# Shaping a minibinder for a carboxymuconolactone decarboxylase-like domain

A tryptophan stands out on one helix of our target, a carboxymuconolactone decarboxylase-like domain-containing protein, with a phenylalanine, an arginine and a glutamine farther along. What should a 66-residue minibinder offer such a surface? Every structure and binding outcome here is a computed estimate, and none has been measured.

Target: MTPDVPDRAALAQLAPRLARLAEETLFGDIWQRPTLSARERSLITLAILASLGWVQQLPWHIAFARQNGLSRDELEELFTHLAFYAGLPAAVTAVGYLPPREEVTPCR

Starting binder: SLGAYFGAPPNSPGYARLMRAVELIENNPGASLEEILAILRREFPDEFDENFELGVRDLYEYARRQ

The binder meets the target mainly through its first and third helices. Each mutant is made from the running best and compared with it. Residues belong to the binder unless marked as the target's.

## Arginine 17 to isoleucine, asparagine 51 to arginine, leucine 54 to glutamate

Problem: Arg17 and Asn51 rest against target Gln67, while Leu54 grazes target Arg66. Are these edits expected to enhance or reduce affinity?

Solution: They are expected to reduce it. No reliable complex emerges, and we cannot say which edit is responsible. We keep the starting design.

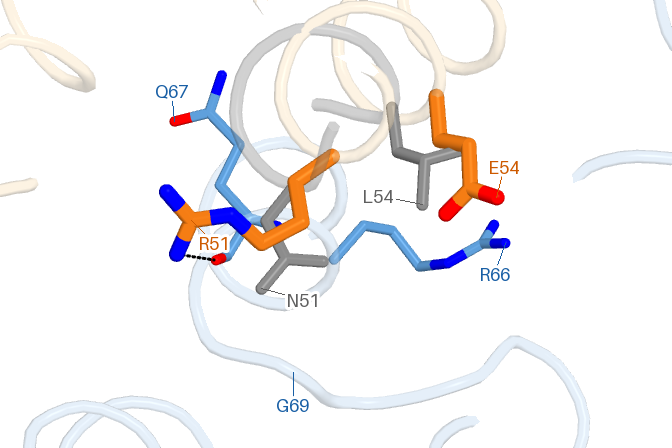
Asparagine 51 to arginine and leucine 54 to glutamate near target Arg66 and Gln67, with old side chains gray, new ones orange and target residues blue. Each close-up shows one of several predicted models, with close polar atoms joined by dashes; a bond that most other predictions lack is treated as absent in the text.

## Phenylalanine 6 to valine, arginine 57 to leucine

Problem: Neither original residue touches the target consistently. How is predicted binding affected?

Solution: It isn't, really. Val6 meets target Trp60, and its backbone hydrogen-bonds to target His61, while Leu57 stays clear. New contacts need not bring a gain, and the running best stands.

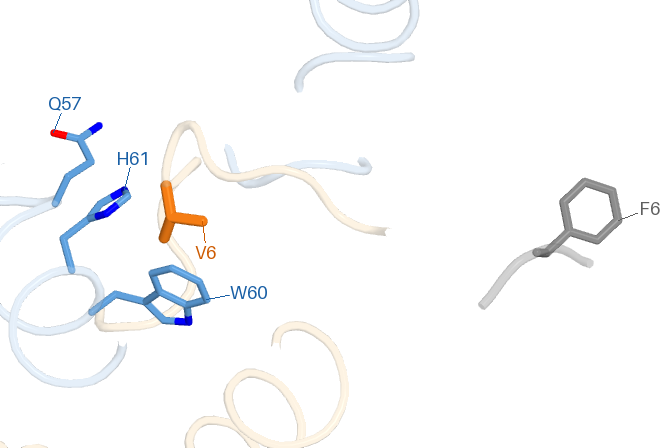
Phenylalanine 6 to valine near target Trp60 and His61, with the old binder overlaid on the new pose.

## Aspartate 58 to tryptophan

Problem: Asp58, in the third helix, touches target Pro99 and forms a salt bridge with target Arg66. Is tryptophan harmful or helpful?

Solution: Helpful, the prediction says, and it is carried forward. Trp58 lies against target Ile62, Arg66, Arg72, Leu75 and Pro99, and Asn51 gains a hydrogen bond to target Arg66. Covering nonpolar side chains and arginine stems probably outweighs the lost salt bridge.

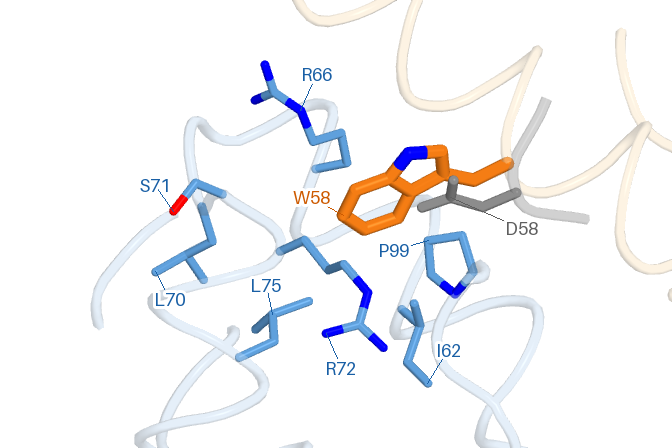
Aspartate 58 to tryptophan among target Ile62, Arg66, Arg72, Leu75 and Pro99.

## Asparagine 11 to histidine, glycine 55 to alanine, leucine 59 to tryptophan

Problem: Loop residue Asn11 brushes target Gly28 and Gln32. Gly55 skims target Ala63, Arg66 and Gln67, and Leu59 contacts target Ala63. Is this mutant predicted to bind more tightly than the running best?

Solution: Yes, and we keep all three edits. His11 remains peripheral, Ala55 settles against target Arg66 and Gln67, and Trp59 covers target Pro59 and Trp60. Fuller packing and alanine's preference for helices may both help, though we cannot divide the credit.

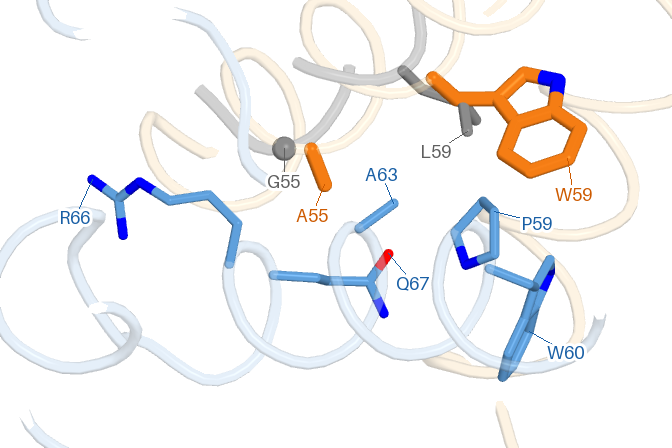
Leucine 59 to tryptophan and glycine 55 to alanine beside target Pro59, Trp60, Arg66 and Gln67.

## Alanine 16 to glutamate

Problem: Ala16, in the first helix, has no lasting target contact. Is glutamate expected to enhance or reduce affinity?

Solution: It is expected to enhance it, and joins the running best. Glu16 forms a salt bridge with target Arg8, which presumably outweighs repulsion from nearby target Glu23.

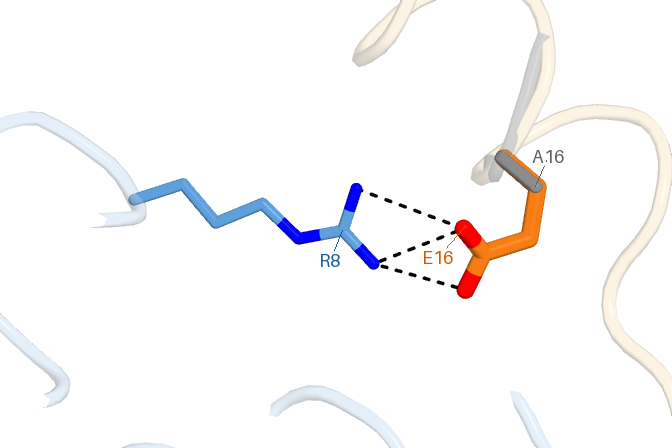
Alanine 16 to glutamate near target Arg8.

## Arginine 17 to tyrosine

Problem: Arg17 leans on target Gln67. How does tyrosine affect predicted binding?

Solution: Very negatively, so we discard it. The mutant has no dependable bound arrangement. Perhaps a rigid ring cannot substitute for a flexible, charged chain.

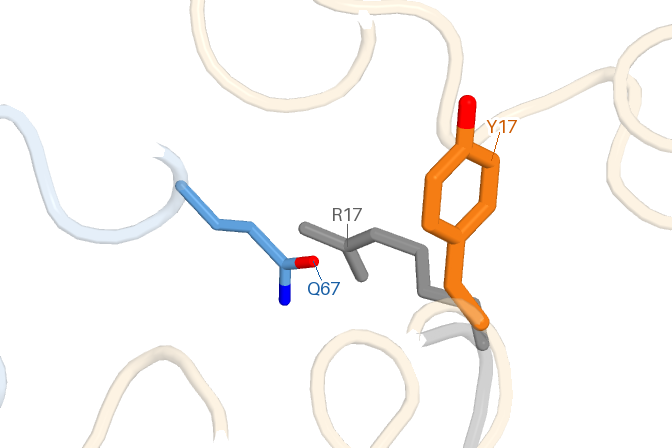
Arginine 17 to tyrosine beside target Gln67, overlaid on the earlier pose.

## Arginine 17 to valine

Problem: Again we replace the arginine against target Gln67. Is a small, branched side chain harmful or helpful?

Solution: Very harmful, by prediction, with no credible complex. Arg17 stays. Large and small replacements both fare badly, suggesting that its reach or charge matters, although its modest contact does not explain such losses.

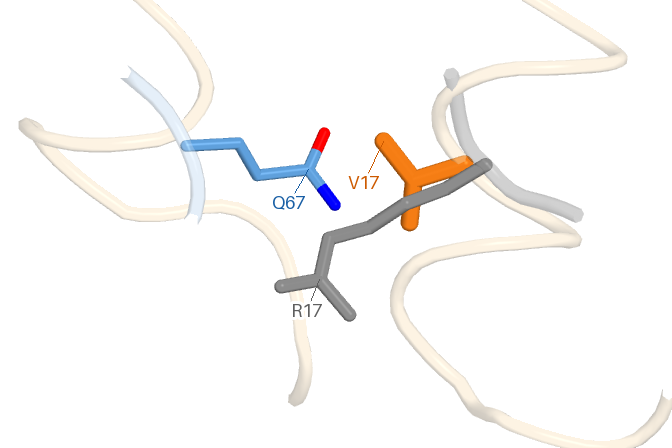
Arginine 17 to valine beside target Gln67, overlaid on the earlier pose.

## Leucine 18 to histidine

Problem: Leu18, in the first helix, nestles against target Trp60, Ala63 and Phe64. Is the histidine mutant predicted to bind more tightly than the running best?

Solution: No; modelled binding is far weaker, with no trustworthy placement, and we drop the edit. This greasy patch probably cannot repay the cost of taking histidine's polar nitrogens out of water.

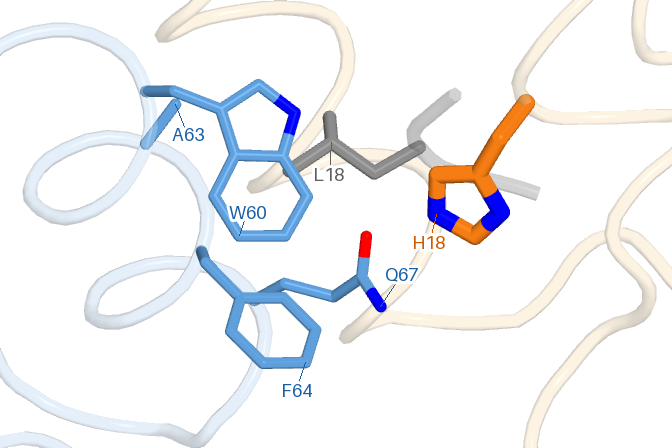
Leucine 18 to histidine by target Trp60, Ala63 and Phe64, overlaid on the earlier pose.

## Phenylalanine 6 to lysine, leucine 18 to phenylalanine

Problem: Phe6 makes no regular target contact, while Leu18 sits on target Trp60, Ala63 and Phe64. Are these edits expected to enhance or reduce affinity?

Solution: They are expected to enhance it, and both are kept. Phe18 retains those partners and adds target Gln67, while Lys6 stays off the interface. Elsewhere, Ser12 hydrogen-bonds to target Gln32, and binder Glu23 pairs with target Arg8. A larger nonpolar ring plausibly fills the patch better, but neither edit is tested alone.

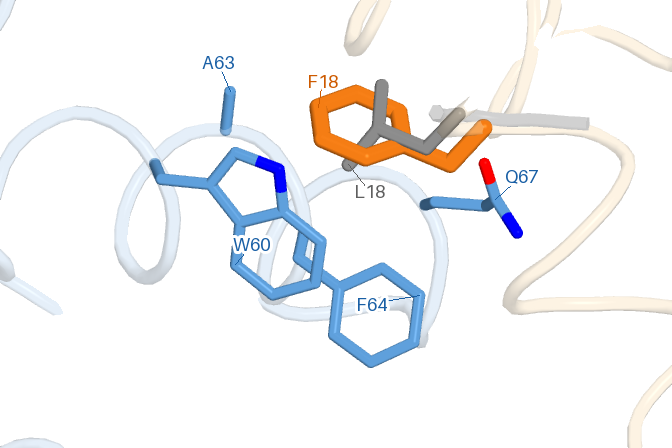
Leucine 18 to phenylalanine against target Trp60, Ala63, Phe64 and Gln67.

## Glycine 14 to threonine, alanine 55 to glutamate

Problem: Gly14 makes a backbone hydrogen bond to target Gln67, and Ala55 touches target Arg66 and Gln67. How is predicted binding affected?

Solution: Very negatively. No convincing complex forms, and we keep neither edit. Either larger side chain might crowd the close approach to target Gln67.

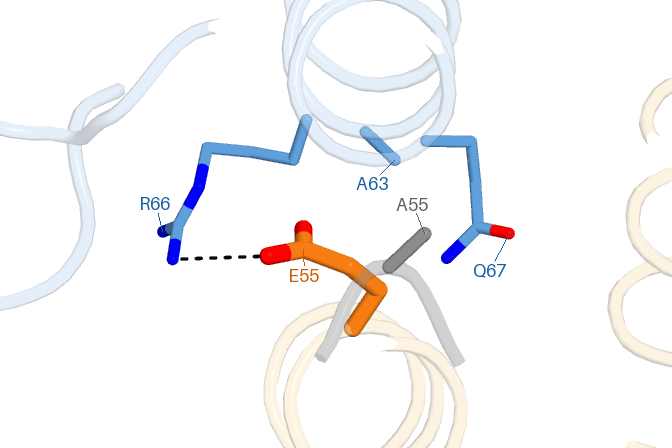
Alanine 55 to glutamate near target Ala63, Arg66 and Gln67.

## Serine 12 to arginine, phenylalanine 52 to tyrosine

Problem: Loop residue Ser12 hydrogen-bonds to target Gln32 and the backbone of target Phe27. Phe52 contacts target Gln67. Are these edits harmful or helpful?

Solution: Neither, by prediction, so the running best stands. Arg12 merely brushes target Gly28 and Gln32, while Tyr52 still meets target Gln67. Serine's hydrogen bonds seem dispensable, unless tyrosine compensates.

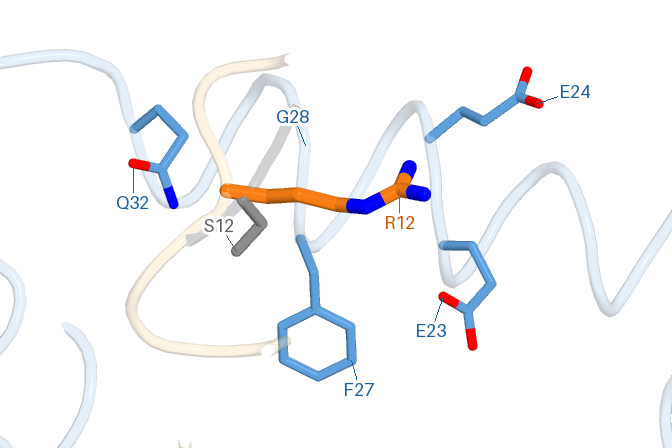
Serine 12 to arginine near target Phe27, Gly28 and Gln32.

## Phenylalanine 18 to alanine, leucine 54 to arginine, tryptophan 59 to isoleucine

Problem: Phe18 covers target Trp60, Ala63, Phe64 and Gln67. Leu54 touches target Arg66, and Trp59 lies on target Pro59 and Trp60. Is this mutant predicted to bind more tightly than the running best?

Solution: No; expected binding is much weaker, its placement is uncertain, and we reject it. Stripping rings from around target Trp60 could be the cause, as could putting a positive charge beside target Arg66.

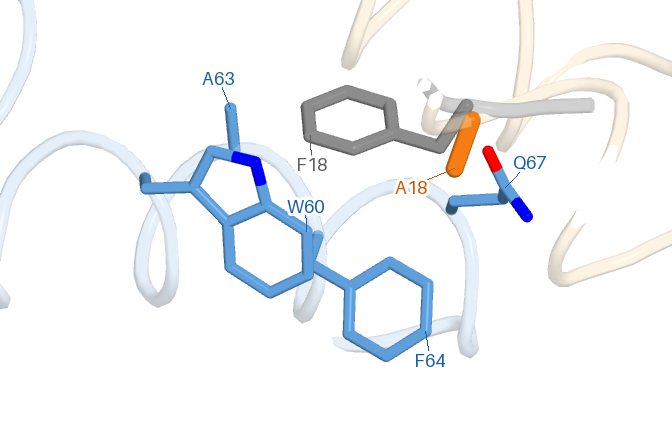
Phenylalanine 18 to alanine by target Trp60, Ala63 and Phe64, overlaid on the earlier pose.

## Phenylalanine 18 to tyrosine

Problem: Phe18 sits against target Trp60, Ala63, Phe64 and Gln67. Is adding a hydroxyl expected to enhance or reduce affinity?

Solution: It is expected to reduce it sharply, leaving no reliable complex. Phe18 stays. The hydroxyl may lack room or a hydrogen-bond partner; as with histidine, polarity seems unwelcome here.

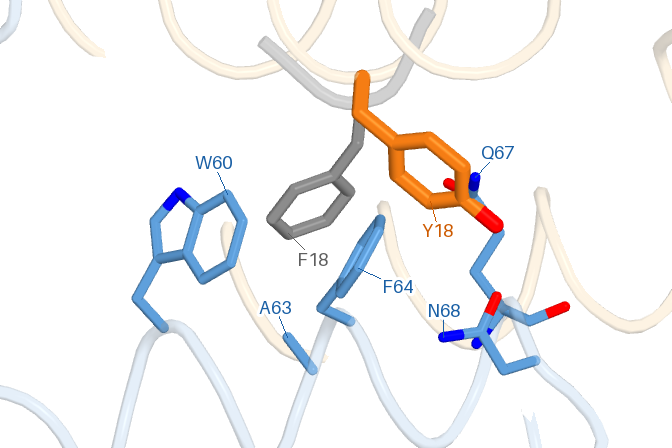
Phenylalanine 18 to tyrosine by target Trp60, Phe64, Gln67 and Asn68, overlaid on the earlier pose.

## Glutamate 23 to tryptophan, phenylalanine 52 to histidine

Problem: Binder Glu23 forms a salt bridge with target Arg8, and Phe52 rests on target Gln67. How is predicted binding affected?

Solution: Negatively, so neither edit is kept. Trp23 finds no steady partner, His52 still touches target Gln67, and Ser12 stops packing against target Phe27. The lost salt bridge may contribute, but histidine could share the blame.

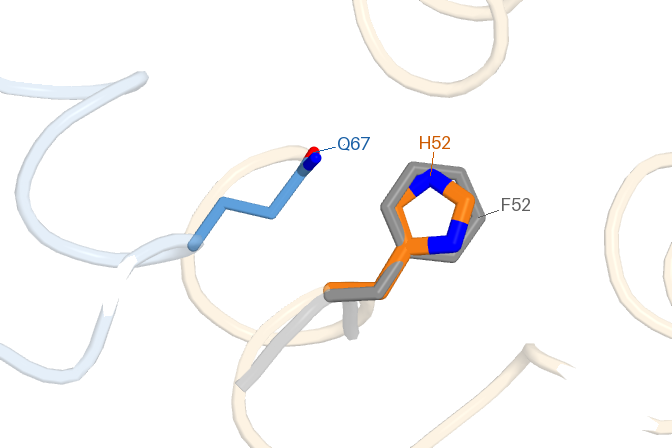
Phenylalanine 52 to histidine beside target Gln67.

## Proline 13 to leucine, tyrosine 15 to leucine, glutamate 26 to histidine

Problem: Pro13 grazes target Gln32, Tyr15 contacts target Glu23, Phe27 and Trp60, and Glu26 lies near the like-charged target Asp7. Are these edits harmful or helpful?

Solution: Neither, in the model, and the running best stands. Leu13 reaches target Phe27, Trp31 and Phe64, with a backbone hydrogen bond to target Gln67. Leu15 meets target Phe27, Trp60 and Phe64, and His26 removes the charge repulsion. However, binder Glu23 loses its salt bridge, so gains and losses may cancel.

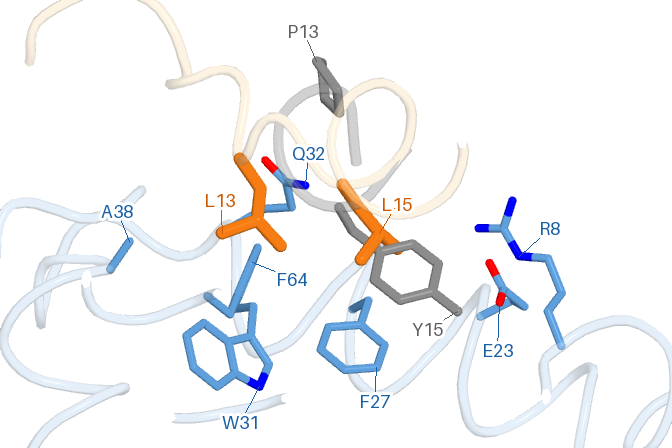
Tyrosine 15 to leucine and proline 13 to leucine near target Phe27, Trp31 and Phe64.

## Asparagine 51 to histidine, alanine 55 to methionine, tyrosine 62 to leucine

Problem: Asn51 hydrogen-bonds to target Arg66 and touches target Gln67. Ala55 contacts both, and Tyr62 rests on target Pro59. Is this mutant predicted to bind more tightly than the running best?

Solution: No; predicted binding is far weaker, without a credible complex, and we discard it. Crowding at position 55 would fit the earlier glutamate mutant too, but neither mutant isolates that position.

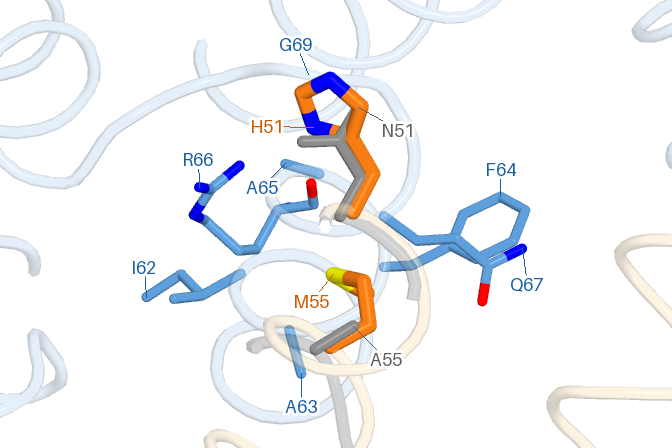
Asparagine 51 to histidine and alanine 55 to methionine near target Ala63, Arg66 and Gln67, overlaid on the earlier pose.

## What the target wants

The overall best carries Lys6, His11, Glu16, Phe18, Ala55, Trp58 and Trp59. It has a confidently modelled interface and is predicted to bind far better than the start.

Final binder: SLGAYKGAPPHSPGYERFMRAVELIENNPGASLEEILAILRREFPDEFDENFELAVRWWYEYARRQ

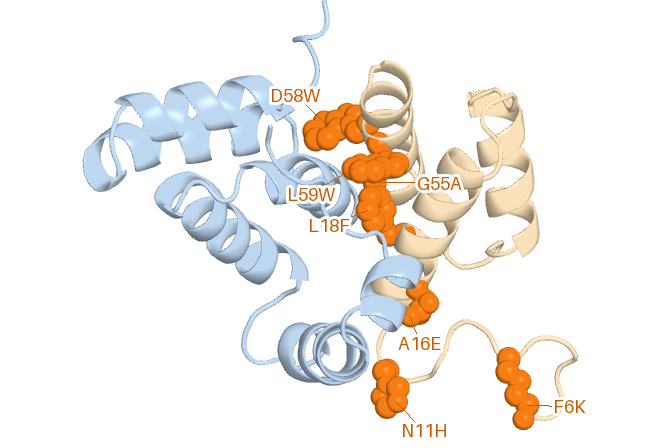
The final complex, with the target pale blue, the binder pale orange and side chains that differ from the start as orange spheres.

The predictions favor a nonpolar center, with phenylalanine at 18 against target Trp60, Ala63 and Phe64, and tryptophan at 58 between target Ile62, Arg66 and Leu75. Tryptophan at 59, covering target Pro59 and Trp60, also appears suitable. At the edge, they favor glutamate at 16, and possibly 23, facing target Arg8. Near target Gln67, they favor retaining Arg17 and, more tentatively, Asn51 and the small Gly14 and Ala55.

They argue against polar rings at 18, against tyrosine or valine at 17 and, on evidence from combined edits only, against bulk at 14 or 55.